Swapping antibody residues against a TrmB domain

The target is the transcription regulator TrmB N-terminal domain-containing protein from Halalkalicoccus.

Target sequence: MNEKKEYMSNAGRKPRVTDDELIDTIRQLTDTNENIVVTTPEITDELPIAQRSVYDRLIKLNDEERVQKKKVGARAIVWWVNADE

Starting antibody Fv, with heavy and light chains each numbered sequentially: VH: QVQLVQSGAEVVKPGASVKVSCKASGYIIRIYITHWVRQAPGQGLEWIGSILPLLGIMNYAQKFQGRATLTVDTSISTAYMELSRLRSDDTAVYYCTRFVFTPTIRRYVWGKGTTVTVSS VL: DIVMTQTPLSLSVTPGQPASISCKSSQSLVSSYGNTYLSWYLQKPGQSPQSLIYKASNRASGVPDRFSGSGSGTDFTLKISRVEAEDVGVYYCGQSLRGTLTFGSGTKVEIK

Folding the sequences together gives this model.
């Protein structure tokens, strides 16, 4: 609830969400949901950035092998982060 | 709304197999973990195993390894638990369940159970 | 395997009095992100189990505030501040760490 105030004060100067924060959000969601994968909308609901930005960032992180993805049907993608070994 | 609707009661003979179904509605079954749990008459809850269909991940309790088989038919949004080489002590109510965490639902949602009776 | 030990096995309570149920796990149920994978369930006679508490201390939707969960790591407690007739049934603790789901043996709660 109150987290969004902080982001609004800095929105025009630096990334509102770092790559590490994005990855952390995925890990926290899989932990909270007691599930291995999460959807783009589920991730977006936890962040102060638009779903298109979340998607574009996740594609970049997937290209860097930091985030895994898989298509679900024709149009949806789920994401996960492998556990640290 | 998330719901799990289970198949009806079964009476089977020792040595046979049984396949119990669990139809999911209100979500995409392929991307979430479904658990199977049973309860013998007068006994506690006993976990059988779990399945995440999308990634082909199945986990089985040691006791059921080799006898239980979990599958999902995503085209009809239905999970299945098959138990083979049945014995009288497999008589139980078999449940499917899933943990749901959304803004409005924060709990395990359970099917109503399927009674399986193993009788000669 | 994580073993869940639940005490007492049965409890007979005068209506309006408190009840307390203990659950111990053989391993810590705390994830690396700080969630505690401990739930409490009530199974009323003739019904499926229903959630009471998730993540050790959070009440599921629609659960009265006379139910509270506490504890962390390996030691957990469910408290009912004033037991009512509708609270009769078997209470289970259960863990869900690492994709498995295992339960305590249950505590039967009856009204005296």
């Amino acid at each position: 609830m109150n987290e969004k105030k902080e982001y609004m004060s800095n929105a025009g100067r630096k990334p509102r969400v770092t790559d590490d924060e994005l990855i952390d959000t995925i890990r926290q969601l899989t932990d909270t949901n007691e599930n291995i994968v999460v959807t783009t909308p589920e991730i977006t609901d936890e962040l102060p950035i638009a779903q298109r930005s979340v998607y574009d960032r996740l594609i970049k992180l997937n290209d860097e092998e930091r985030v895994q993805k898989k298509k679900v049907g024709a149009r949806a993608i789920v994401w996960w982060v492998n556990a640290d070994e | 709304q998330v719901q799990l609707v289970q198949s009806g009661a079964e009476v089977v003979k020792p040595g046979a197999s049984v396949k119990v179904s669990c139809k999911a509605s209100g979500y995409i079954i392929r991307i979430y973990i479904t658990h199977w749990v049973r309860q013998a008459p007068g006994q506690g809850l006993e976990w059988i195993g779990s399945i995440l269909p999308l990634l082909g991940i199945m986990n089985y309790a040691q006791k059921f390894q080799g006898r239980a088989t979990l599958t999902v038919d995503t085209s009809i949004s239905t999970a299945y638990m098959e138990l083979s080489r049945l014995r009288s002590d497999d008589t139980a109510v078999y449940y499917c369940t899933r943990f749901v965490f959304t803004p409005t639902i924060r709990r395990y949602v359970w099917g109503k159970g399927t009674t399986v009776t193993v009788s000669s | 395997d994580i073993v869940m030990t639940q005490t007492p096995l049965s409890l007979s309570v005068t209506p309006g009095q408190p009840a307390s149920i203990s659950c111990k796990s053989s391993q810590s149920l705390v994830s690396s992100y700080g969630n505690t994978y401990l739930s409490w369930y009530l199974q009323k006679p003739g019904q499926s189990p229903q959630s009471l508490i998730y993540k050790a201390s959070n009440r599921a939707s629609g659960v009265p505030d006379r139910f509270s969960g506490s504890g962390s790591g390996t030691d957990f407690t469910l408290k009912i501040s004033r037991v009512e007739a509708e609270d009769v049934g078997v209470y289970y603790c259960g863990q869900s760490l690492r994709g498995t789901l295992t339960f305590g043996s249950g505590t039967k709660v009856e009204i005296k």

The structures here are predictions, and every effect on binding comes from a computed interface score rather than an experiment.

The first variant is heavy F99W, which enlarges a CDR-H3 ring lying against the target's N33 and E34. It scores below the starting design. No reliable binding arrangement emerges, so crowding by the larger ring is only a guess.

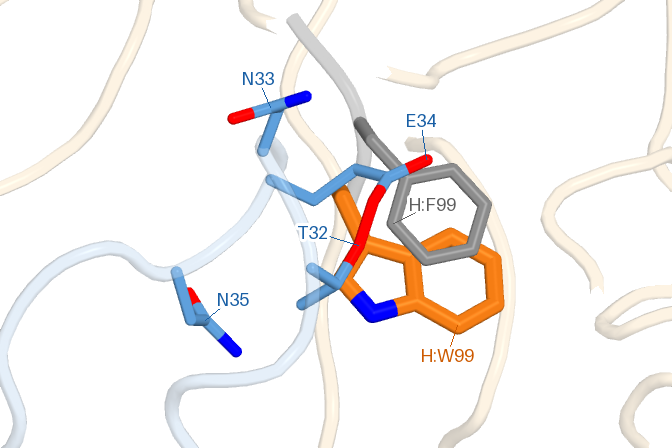
Heavy F99W beside target T32, N33, E34 and N35, with the old side chain gray, the new one orange and target residues blue. Dashes in these pictures mark polar contacts in a single prediction; a bond that most other predictions lack is treated as absent in the text.

Light Y37F removes the hydroxyl from a CDR-L1 tyrosine that hydrogen-bonds to the side chain and backbone of target D31 and rests against D31 and E34. This variant ranks higher and becomes the working design. The phenylalanine gives up the hydrogen bonds but still touches both residues. Light S31 and N35 also bond to D31, so the hydroxyl may have added too little to repay the cost of burying it.

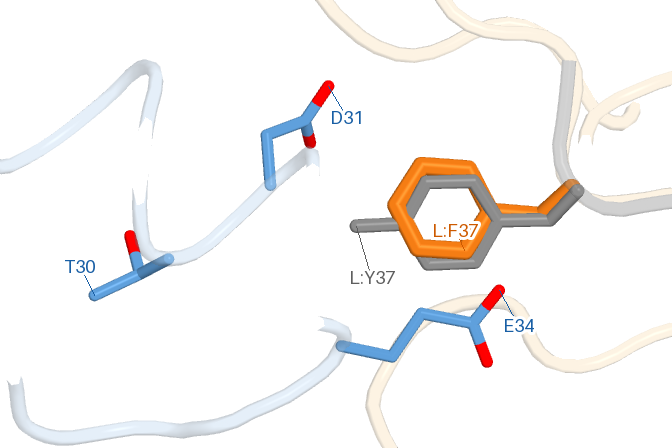
Light Y37F with target T30, D31 and E34.

Heavy Y32L replaces a CDR-H1 tyrosine that touches target N35 and hydrogen-bonds to E42. The result is far inferior by the score, and its placement on the target is uncertain. Leucine is shorter and cannot donate a side-chain hydrogen bond, so losing the link to E42 is a plausible cause.

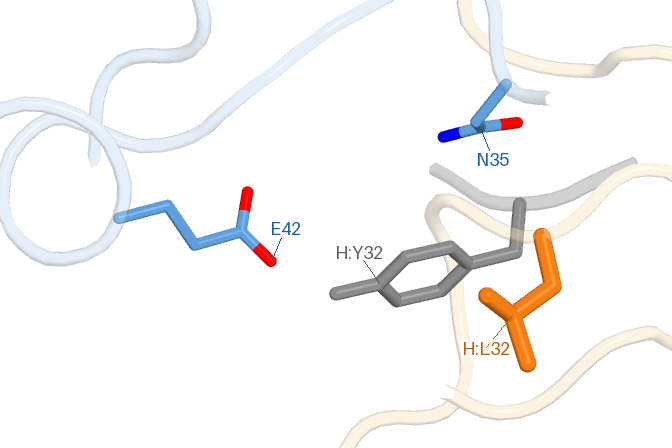
Heavy Y32L, laid onto the earlier design's pose, with target N35 and E42.

Heavy F99W comes up again, now alongside light F37, replacing the same ring against target N33 and E34. It scores far below the working design. Tryptophan keeps only the E34 contact. Despite new contacts elsewhere, backbone hydrogen bonds disappear from heavy I31 and I33 to target N35, and from heavy L54 to target K70. The extra bulk probably pushes the neighboring loops out of alignment.

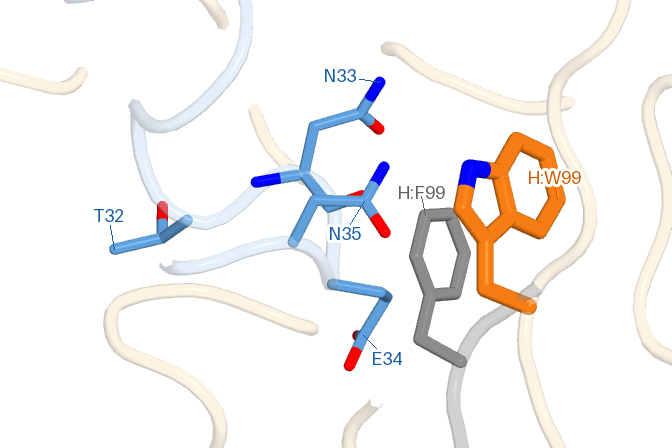
Heavy F99W on the light F37 background, with target T32, N33, E34 and N35.

The next variant pairs heavy F99L, at that same ring, with heavy Y108W, which replaces a tyrosine hydrogen-bonded to target E34. It ranks much lower and yields no dependable model of the complex. Both swaps alter the surroundings of E34, one removing a flat ring and the other a hydroxyl, but their effects cannot be separated here.

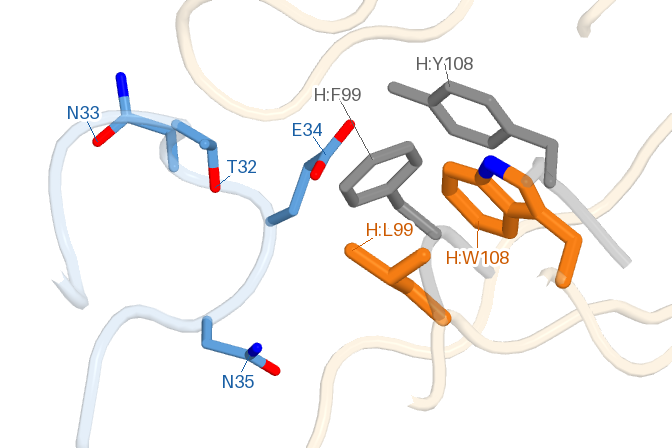
Heavy F99L and Y108W with target T32, N33, E34 and N35.

Heavy L52V shortens a CDR-H2 leucine that leans on target I36. The score falls far below that of the working design. The docking is too uncertain to read, though valine may simply be too short to maintain this hydrophobic contact.

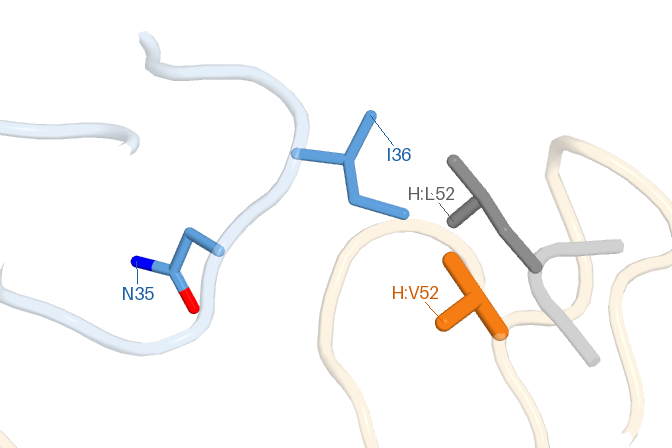
Heavy L52V with target N35 and I36.

In heavy F101L, leucine takes the place of a CDR-H3 ring resting on target T32 and N33. This variant ranks far lower. The antibody shifts, the leucine meets target L29 instead, and the backbone bonds to N35 and K70 are lost. The broad ring seems to help seat the antibody against this helix.

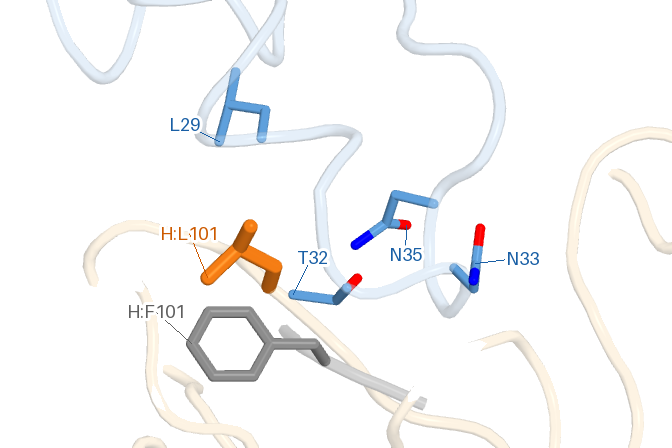
Heavy F101L with target L29, T32, N33 and N35.

Heavy R30P changes a CDR-H1 arginine that only grazes target K71, V72 and G73. By the score, it is greatly inferior. Proline just brushes V72, the antibody moves, and heavy I31 and I33 lose their backbone bonds to target N35. Proline restricts the backbone and lacks an amide hydrogen, so it may distort the loop carrying those bonds.

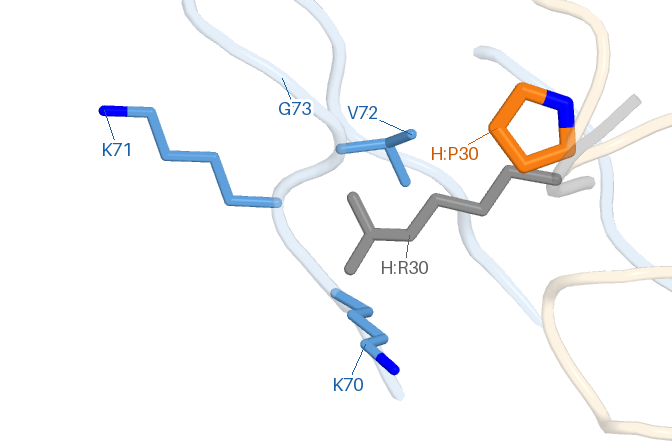
Heavy R30P with target K70, K71, V72 and G73.

Heavy L52F puts a ring where leucine meets target I36. It scores below the working design. Phenylalanine reaches both I36 and V37, but the backbone bonds to target N35 and K70 vanish. Together with the valine result, this suggests a space that suits leucine's size and shape.

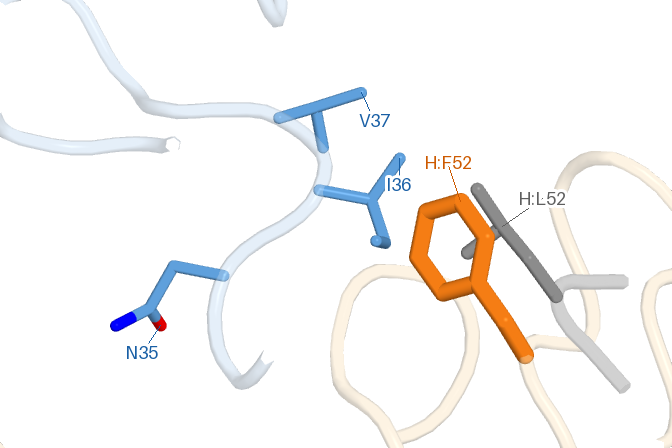
Heavy L52F with target N35, I36 and V37.

Heavy L55F and light S31D come together. The leucine sits against target W80, and the serine hydrogen-bonds to target D31. The pair ranks far lower. The new ring touches I36, V37 and W80, while the aspartate loses the bond to D31 and only skims T32. The backbone bonds to target N35 go too. Repulsion between the aspartates could be responsible, as could the ring's bulk.

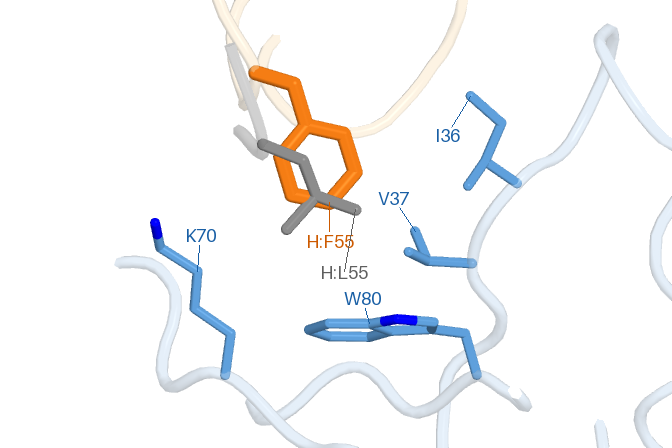
Heavy L55F with target I36, V37, K70 and W80.

Light N35D turns an asparagine that touches and hydrogen-bonds to target D31 into an acid of nearly identical shape. It scores far below the working design, with no trustworthy placement on the target. The likely reason is that a hydrogen-bond donor has become a negative charge facing another.

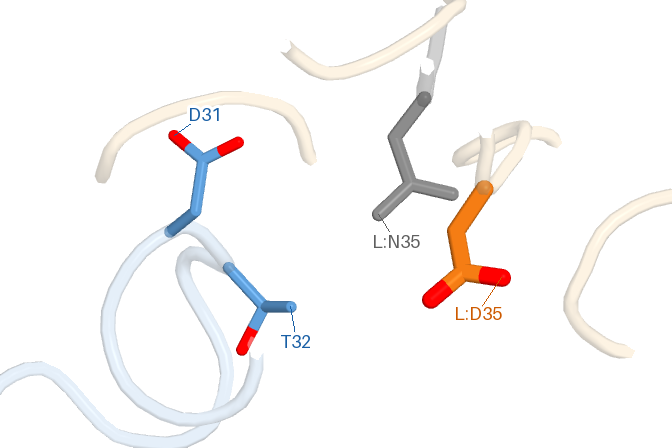
Light N35D with target D31 and T32.

Another variant combines heavy L54V with heavy I105E. The leucine contacts target K70 and V72 and makes a backbone bond to K70, while the CDR-H3 isoleucine has no lasting contact with the target. The combination is far superior by the score and becomes the working design, carrying light F37 along. Valine keeps the bond and contact with K70 and touches V37 in place of V72. Glutamate stays clear of the target, and heavy I33 loses its backbone bond to target N35. The compact valine may fit the strand better, but the contacts do not explain so large a gain, and neither swap can be credited alone.

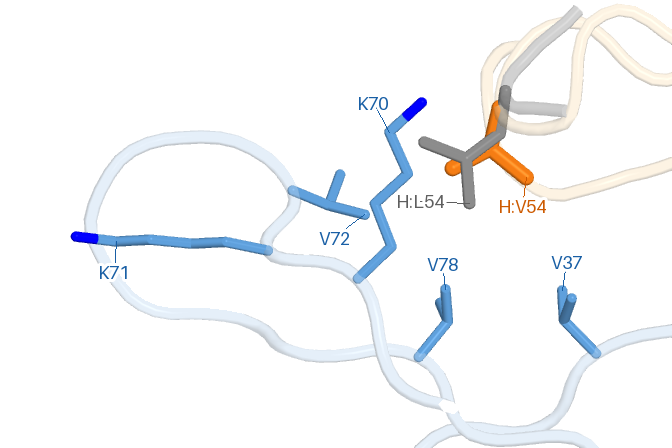
Heavy L54V with target V37, K70, K71, V72 and V78.

Heavy I31F and L55W enlarge a pair of hydrophobic residues. The isoleucine touches target V72 and V78 and bonds through its backbone to N35, while the leucine lies against V37 and W80. This variant ranks much lower, and the prediction settles on no credible complex. Either ring, or both, may be too large for the patch.

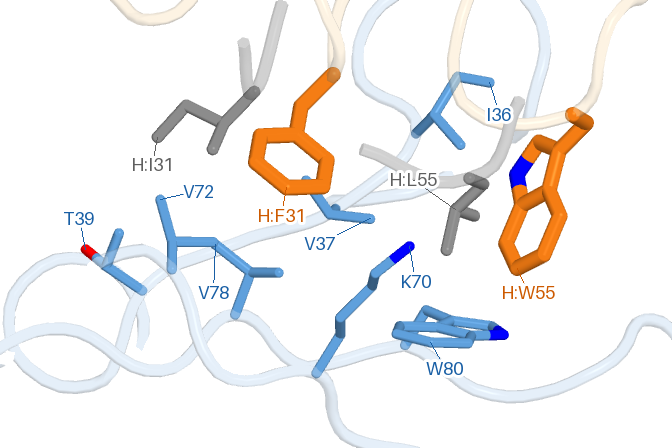
Heavy I31F and L55W with target I36, V37, T39, K70, V72, V78 and W80.

Heavy Y108W returns, this time with light R98N. The tyrosine hydrogen-bonds to target E34, and the CDR-L3 arginine has no consistent partner on the target. The variant scores about level with the working design, which stays unchanged. Tryptophan only grazes E34, asparagine remains uninvolved, and heavy I33 regains its backbone bond to target N35 and its contact with I36. Those gains may offset the lost bond. The result also casts suspicion on F99L in the earlier pairing, although the background differs.

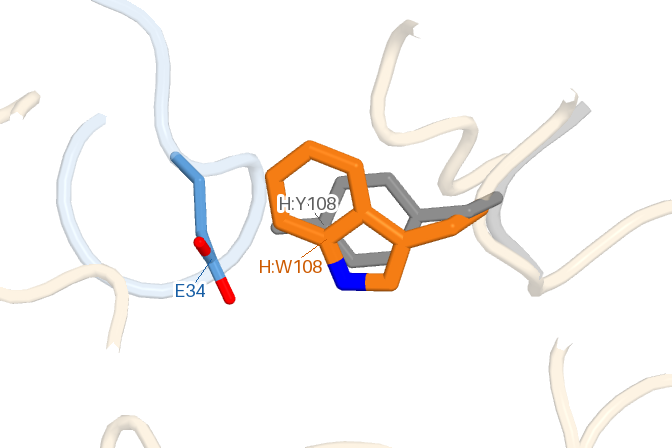
Heavy Y108W with target E34.

Heavy I31M and F99Y alter the isoleucine against target V72 and V78 and the ring against N33 and E34. Together they rank lower than the working design. Both keep their contacts, including the backbone bond to target N35, and methionine also reaches T39. The contacts offer no clear explanation, though methionine's flexibility or burial of the new hydroxyl could carry a cost.

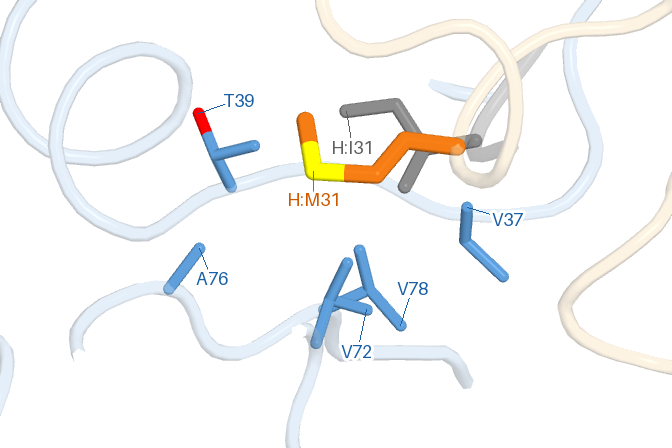
Heavy I31M with target V37, T39, V72, A76 and V78.

Light N35K and S96Q lengthen polar side chains: the asparagine hydrogen-bonds to target D31 and T32, and the CDR-L3 serine to E34. The pair scores far below the working design. Lysine finds no stable partner despite the acids nearby, and glutamine trades E34 for a backbone bond with target N33. Light K55 also loses its hold on T32, and light F37 leaves E34. Longer side chains probably fit poorly in this network, though either swap could dominate.

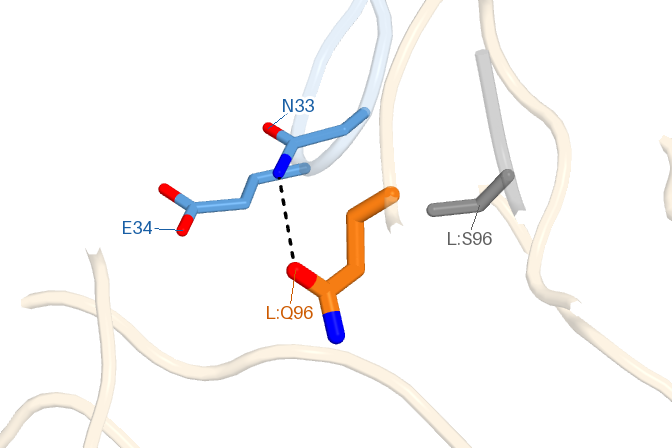
Light S96Q with target N33 and E34.

The best design overall carries light Y37F, heavy L54V and heavy I105E. It scores far above the start, and its interface is predicted with confidence.

Final sequence: VH: QVQLVQSGAEVVKPGASVKVSCKASGYIIRIYITHWVRQAPGQGLEWIGSILPVLGIMNYAQKFQGRATLTVDTSISTAYMELSRLRSDDTAVYYCTRFVFTPTERRYVWGKGTTVTVSS VL: DIVMTQTPLSLSVTPGQPASISCKSSQSLVSSYGNTFLSWYLQKPGQSPQSLIYKASNRASGVPDRFSGSGSGTDFTLKISRVEAEDVGVYYCGQSLRGTLTFGSGTKVEIK

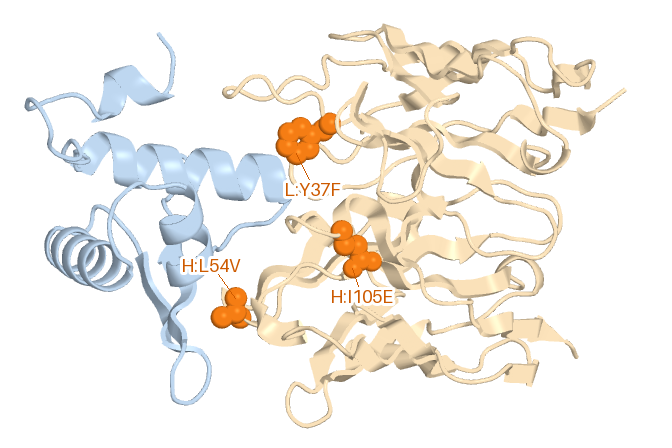
The final complex, with the target pale blue, the antibody pale orange and side chains that differ from the start as orange spheres.

Around target D31, T32 and E34, the predictions favor short, neutral hydrogen-bonding side chains at light S31, N35 and S96, with light K55 supplying a salt bridge to E34. Phenylalanine is preferred to tyrosine at light 37, and is the best residue tried at heavy 99 and 101, against the target's T32 to E34 stretch. Heavy Y32 appears to need its reach to target E42, whereas the bond from heavy Y108 to E34 looks more negotiable.

On the hydrophobic patch of target I36, V37, V72, V78 and W80, the predictions favor modest aliphatic side chains: heavy I31, L52, V54 and L55, with V54 tested only alongside heavy E105. The best design also keeps backbone bonds from heavy I31 to target N35 and from heavy V54 to target K70. The models argue against acids facing target D31, proline at heavy 30, and larger rings that gain contacts at the expense of those backbone bonds.